# A nanobody against cytidine deaminase, mutant by mutant

Our starting design is a nanobody that sits against a helix and the neighboring strands of cytidine deaminase from the Terrabacteria group. Every structure and outcome we discuss comes from computational prediction at the interface, not from measurement.

Target: MILSSEKHEFLIQAAKVAAESAYAPYSNYFVGAAILTESGEIFTGCNIENRVLGGSICAERTAIVKAVSEGHRKFQAIAVHCKNNEGWPCGVCRQFIAEFGLETQIIVESDNKKLVVKKISELLPEKPVGVTT

Starting nanobody: EVQLVESGGGLVQAGESLRLSCAASGSISNIQMAGWYRQPPGKQREGVAAILRNGRTGYAESVKGRFAISKANAKNTVYLQMNSLRPEDTAVYYCKVWWGNDLYWGQGTQVTVSS

Numbering runs sequentially along each chain, without an antibody scheme. The nanobody's Met33, Tyr37, Lys96, Trp98 and Leu103 surround target Phe10, and its Leu52 covers target Ala14 and Val17 further along the helix. On the strand side, binder Gln32 hydrogen-bonds to the target backbone at Gly40 and Ile42. We compare each mutant with the best design so far, which we call the reference.

## A34L and L103S

Introduced into this binder, A34L and L103S are a predicted setback. In CDR3, Leu103 lies against target Glu6, Lys7 and Phe10, whereas serine offers only a hydrogen bond to Glu6. Leu34 in CDR1 finds no lasting partner. Binder Lys96 gains a salt bridge to target Glu6, but this apparently cannot make up for the lost packing.

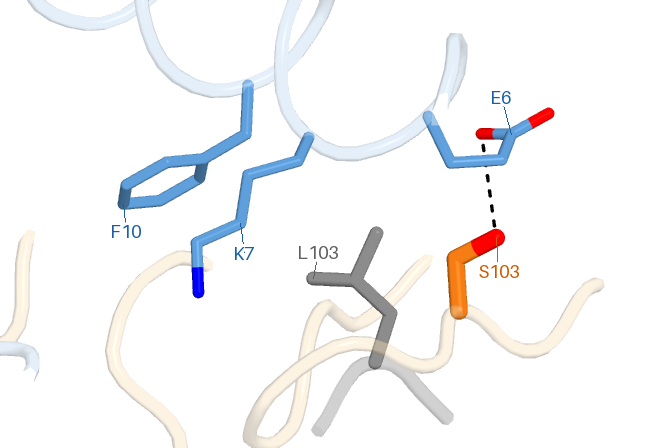
L103S beside target Glu6, Lys7 and Phe10, with the old side chain gray, the new one orange and target residues blue. In every panel, a dashed line is a polar contact in that particular model; a bond that most other predictions lack is treated as absent in the text.

## R56E and T57N

With R56E and T57N in place, the binder is predicted to roughly match the reference. In CDR2, position 56 trades a hydrogen bond with target Ser21 for one with Thr44, while position 57 still just grazes Val17. Even a charge reversal seems tolerable here.

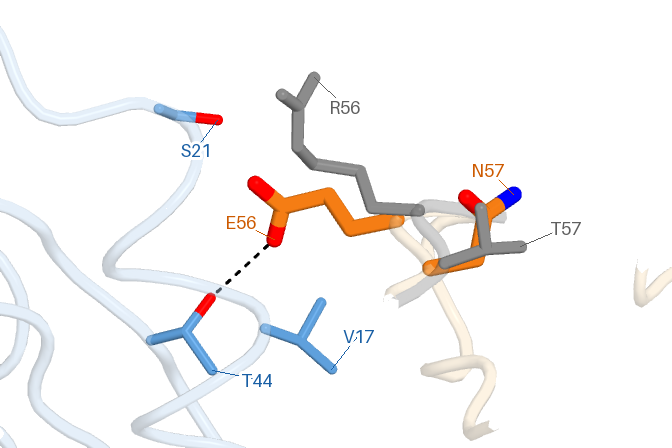
R56E and T57N with target Val17, Ser21 and Thr44.

## G100Q and L103E

Under G100Q and L103E, predicted affinity goes down. Gln100, like the glycine, only brushes target Gly40. Glu103 makes hydrogen bonds to target Ser4 and the Lys7 backbone, but leaves Phe10 and brings a negative charge near Glu6. Repulsion and lost hydrophobic contact may both contribute.

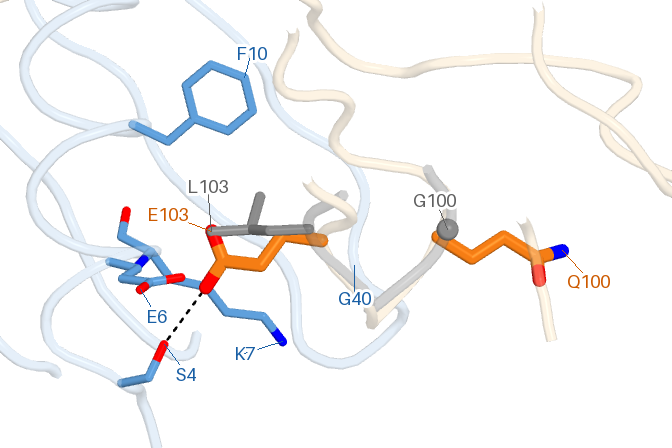
L103E and G100Q with target Ser4, Glu6, Lys7, Phe10 and Gly40.

## L52Q, T57A and G58R

Relative to the reference, L52Q, T57A and G58R are predicted to strongly disfavor complex formation. The mutant cannot be placed reliably, so we have no new contacts to read. All three CDR2 positions face target Val17, and replacing Leu52 removes a hydrophobic partner, but we cannot apportion blame.

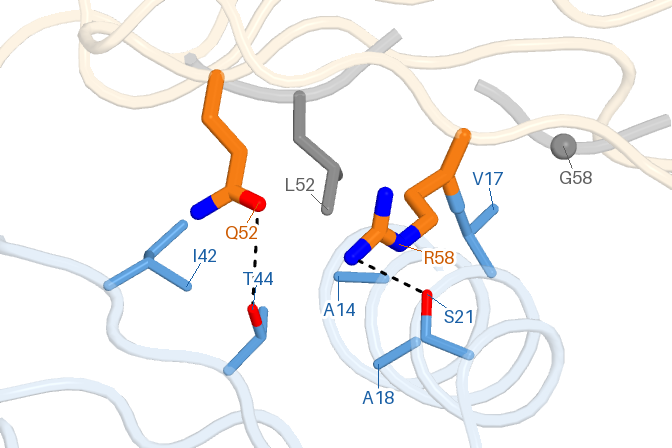
L52Q and G58R with target Ala14, Val17, Ala18, Ser21, Ile42 and Thr44.

## L52I and V97F

For L52I and V97F, the prediction is a setback. Ile52 keeps the contacts with target Ala14 and Val17 and adds Thr44. Phe97 in CDR3, though larger than valine, still only skims target Phe10. These contacts do not explain the decline.

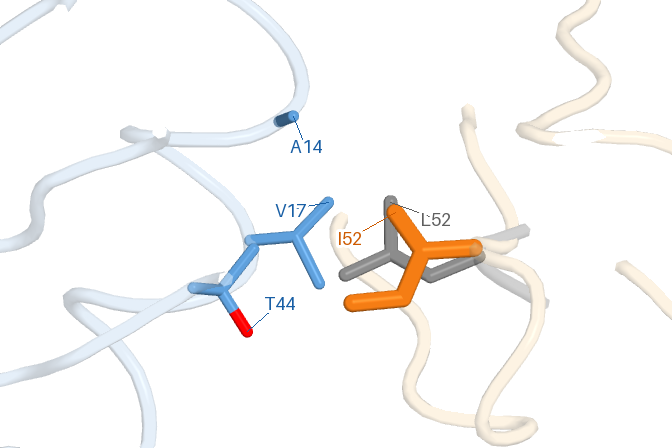
L52I with target Ala14, Val17 and Thr44.

## W99D

The call on W99D is that predicted binding is about unchanged. Neither tryptophan nor aspartate at this CDR3 position holds on to the target, which probably explains the tolerance. Binder Gln32 loses its hydrogen bond to target Gly40 at no evident cost.

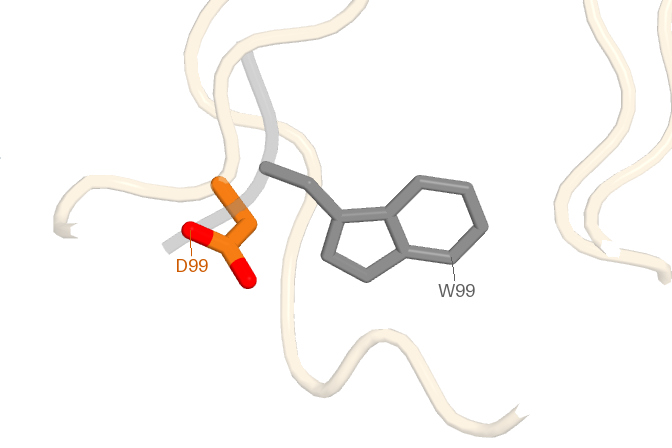
W99D, with no target residue close enough to be drawn.

## T57V, G58D and L103V

Introduced together, T57V, G58D and L103V are a large setback for predicted binding. No trustworthy arrangement of the complex emerges. Possibly the shorter Val103 covers target Phe10 poorly, or the CDR2 loop needs the flexibility of Gly58.

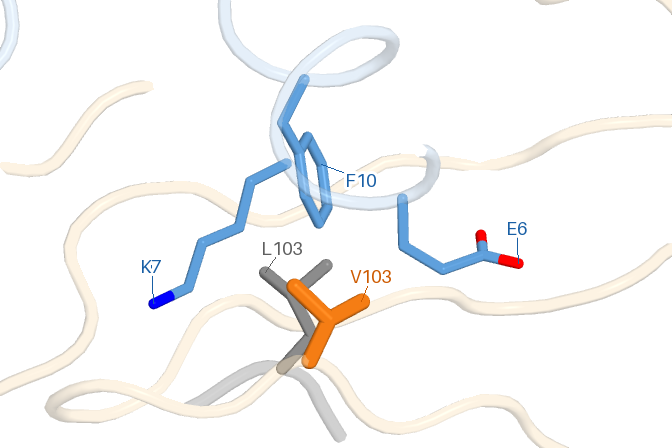
L103V with target Glu6, Lys7 and Phe10.

## M33L

With M33L in place, the binder is predicted to outperform the reference. In CDR1, leucine keeps methionine's contacts with target Phe10 and Ala14 and gives up Gln13, while neighboring Gln32 settles against target Glu41. A less flexible hydrophobic side chain may fit this patch better. This mutant becomes the reference.

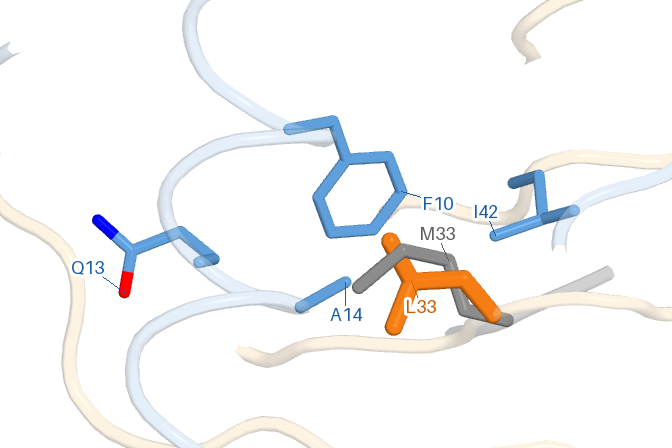
M33L with target Phe10, Gln13, Ala14 and Ile42.

## Q32K, L33I and G58W

Under Q32K, L33I and G58W, predicted affinity falls sharply. Lys32 loses glutamine's hydrogen bond to the target Ile42 backbone and its contact with Glu41. Ile33 adds target Gln13, and Trp58 spreads across Gln13, Lys16, Val17 and Glu20. Notice that touching more of the target need not help, although we cannot tell which mutation does the harm.

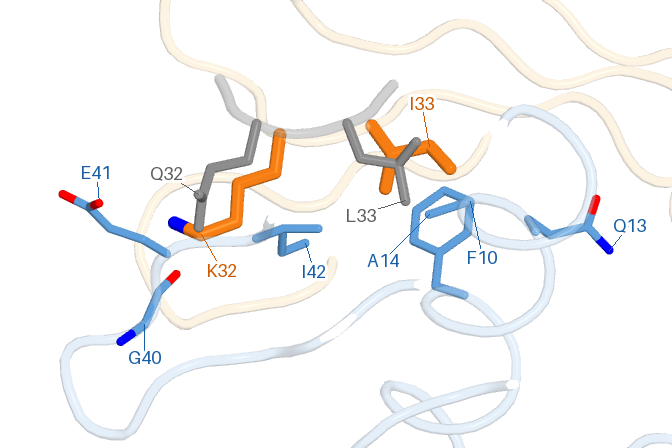
Q32K and L33I with target Phe10, Gln13, Ala14, Gly40, Glu41 and Ile42.

## A50W and R53K

Relative to the reference, A50W and R53K seem to favor complex formation in the model. In CDR2, Ala50 hardly reaches the helix, whereas tryptophan rests against target Phe10 and Gln13. Arg53 only grazes target Ile42 in the reference, and lysine has no stable contact. Filling space beside Phe10 is the likelier benefit, and it comes despite a lost salt bridge between binder Lys64 and target Glu20. We carry both mutations forward.

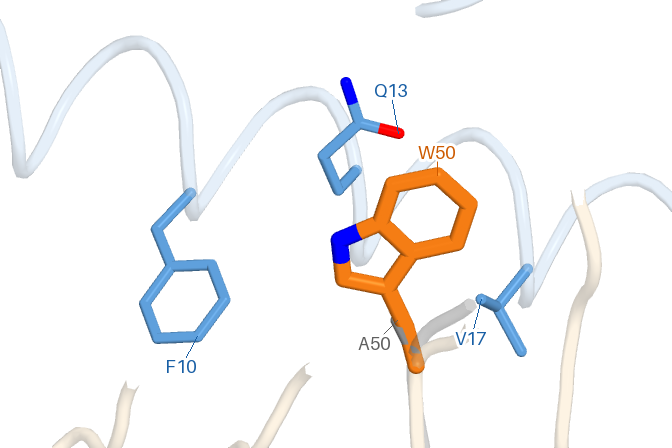
A50W with target Phe10, Gln13 and Val17.

## Q32R, G35W and R56H

In sum, Q32R, G35W and R56H are a large predicted setback. The model finds no dependable binding mode. The mutations remove the Gln32 amide from the target's strand and replace Arg56, the partner of target Ser21. Tryptophan at CDR1 position 35 may also crowd the space near target Phe10.

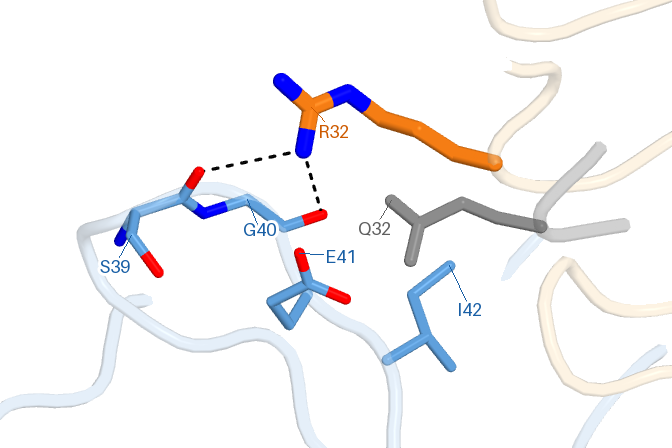
Q32R with target Ser39, Gly40, Glu41 and Ile42.

## R56Q, W99D and G100P

For R56Q, W99D and G100P, the call is improved predicted binding. Gln56 keeps the hydrogen bond to target Ser21, and also lies against Val17 and bonds to its backbone. Pro100 sits on target Gly40 and may stiffen CDR3, while Asp99, about neutral alone earlier, only brushes it.

Elsewhere, binder Asp102 gains a salt bridge to target Lys7 as Asn101 loses its bond there, and binder Lys53 hydrogen-bonds to the target Ile42 backbone. The credit belongs to the group, and all three enter the reference.

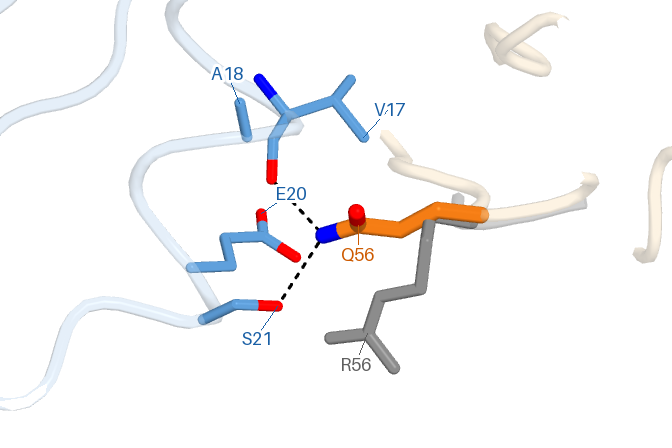
R56Q with target Val17, Ala18, Glu20 and Ser21.

## V97G and D102N

Introduced into this binder, V97G and D102N set predicted binding back. Asparagine resembles aspartate but lacks its charge, and the salt bridge to target Lys7 disappears, as does the hydrogen bond from binder Lys53. Position 97 stays marginal to target Phe10, though glycine could loosen the base of CDR3.

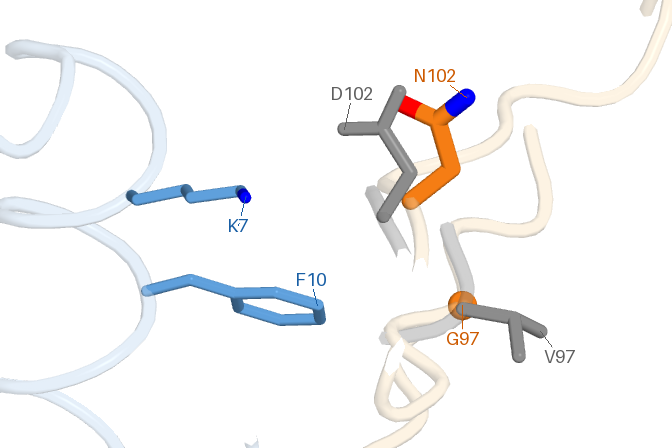
V97G and D102N with target Lys7 and Phe10.

## L33A, G35L and L103V

With L33A, G35L and L103V in place, the binder is predicted to fall far short of the reference. Ala33 no longer reaches target Ala14, and Val103 lets go of Glu6 and Lys7. Leu35 meets target Phe10, but framework Tyr37 loses it. Bulk at 35 seems a poor substitute for the two leucines.

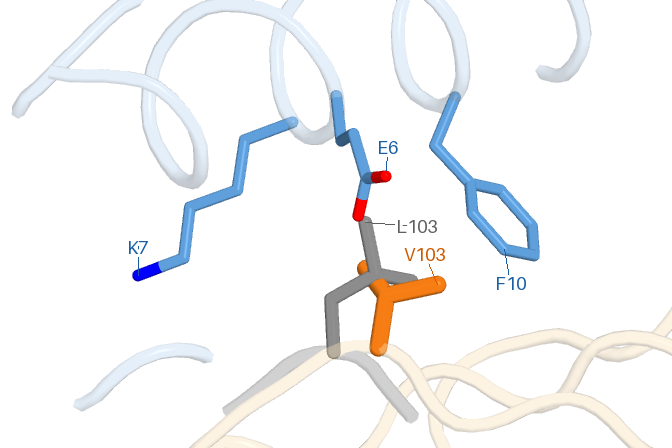
L103V with target Glu6, Lys7 and Phe10.

## L33G and L103I

Under L33G and L103I, expected affinity goes down. Gly33 scarcely contacts target Phe10, and Ile103 keeps Glu6 and Lys7 but misses the ring. Binder Tyr37 and Trp50 lose it too, suggesting that the side chains around Phe10 depend on one another.

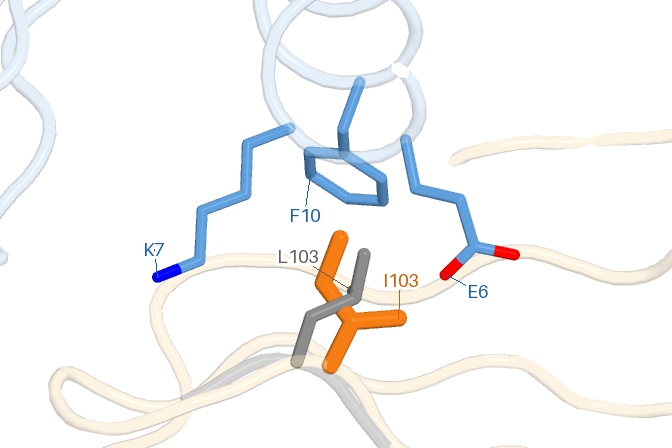
L103I with target Glu6, Lys7 and Phe10.

## T57G

Relative to the reference, T57G is predicted to leave complex formation essentially unaffected. Threonine only skims target Val17, and glycine skims Val17 and Glu20, so this side chain appears to contribute little.

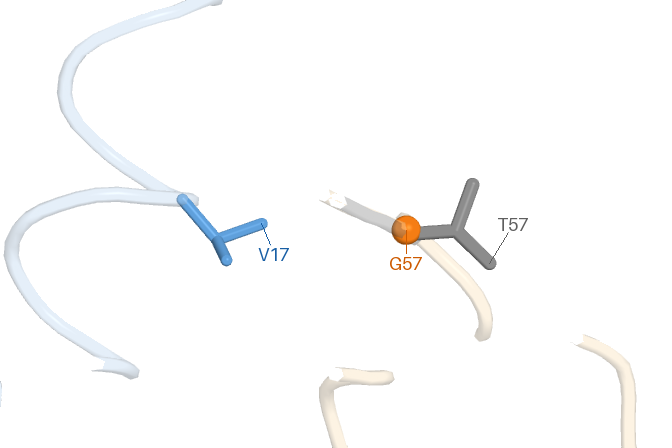
T57G with target Val17.

## Q56D, D102V and L103P

The predicted result of Q56D, D102V and L103P is a large setback. The shorter Asp56 loses the hydrogen bonds to target Val17 and Ser21. Val102 cannot pair with target Lys7, and Pro103 drops away from the helix. Both ends of the interface suffer, which may explain the size of the decline.

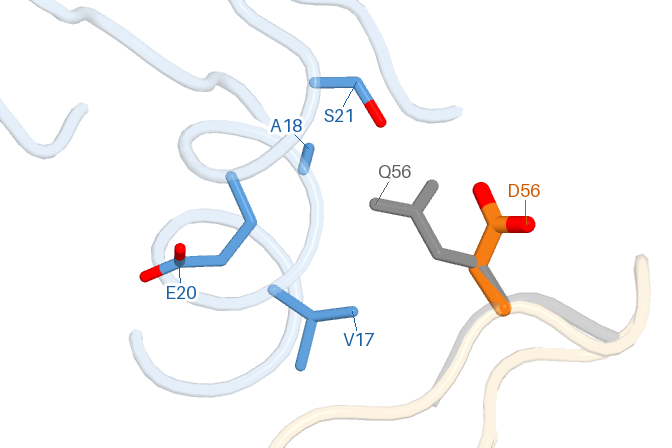
Q56D with target Val17, Ala18, Glu20 and Ser21.

## L52Q and G58D

The call on L52Q and G58D is weaker predicted binding. Gln52 hydrogen-bonds to target Thr44 and the Ala14 backbone, but gives up leucine's hydrophobic contact with Ala14. Asp58 rests on target Val17 with its charge near Glu20. A polar group on a greasy patch and charge repulsion are both plausible costs.

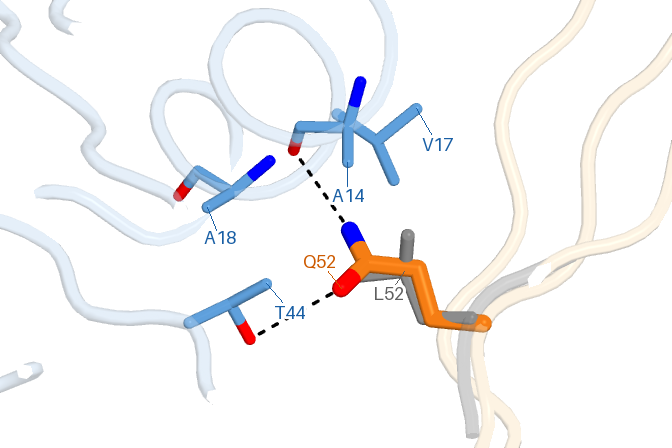
L52Q with target Ala14, Val17, Ala18 and Thr44.

## What this target wants

The best design carries M33L, A50W, R53K, R56Q, W99D and G100P. It has a confidently modelled interface and is predicted to bind far better than the start.

Final nanobody: EVQLVESGGGLVQAGESLRLSCAASGSISNIQLAGWYRQPPGKQREGVAWILKNGQTGYAESVKGRFAISKANAKNTVYLQMNSLRPEDTAVYYCKVWDPNDLYWGQGTQVTVSS

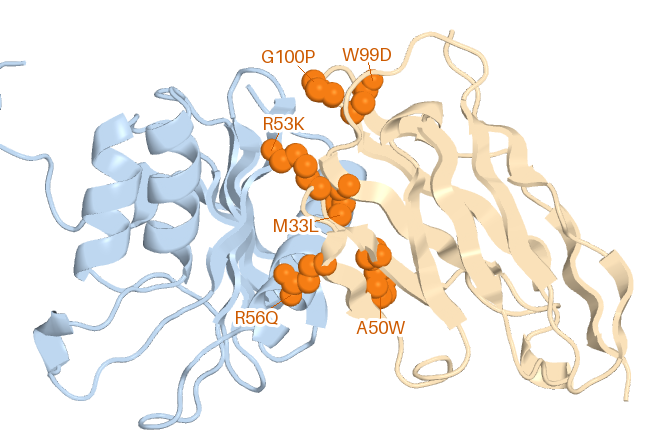
The final complex, with the target pale blue, the binder pale orange and side chains that differ from the start as orange spheres.

The predictions favor a hydrophobic enclosure for target Phe10, built from binder Leu33, Tyr37, Trp50, Trp98 and Leu103 together with the aliphatic stem of Lys96. Binder Leu52 extends this cover over target Ala14 and Val17.

Around that core, they favor well-matched polar groups. Binder Gln32 and Lys53 bond to the target Ile42 backbone, Gln56 reaches Val17 and Ser21, and Trp105 bonds to Glu6. Binder Asp102 and Lys96 complement the charges of target Lys7 and Glu9, while Pro100 rests on Gly40. Binder positions 57 and 99 appear forgiving.

The predictions disfavor shrinking binder Leu33, replacing Gln32, Leu52 or Leu103, enlarging Gly35 or Gly58, and placing acids beside target Glu6 or Glu20. Those warnings all come from combined mutations, so treat them as patterns: keep the hydrophobic core snug, and avoid trading it for extra hydrogen bonds.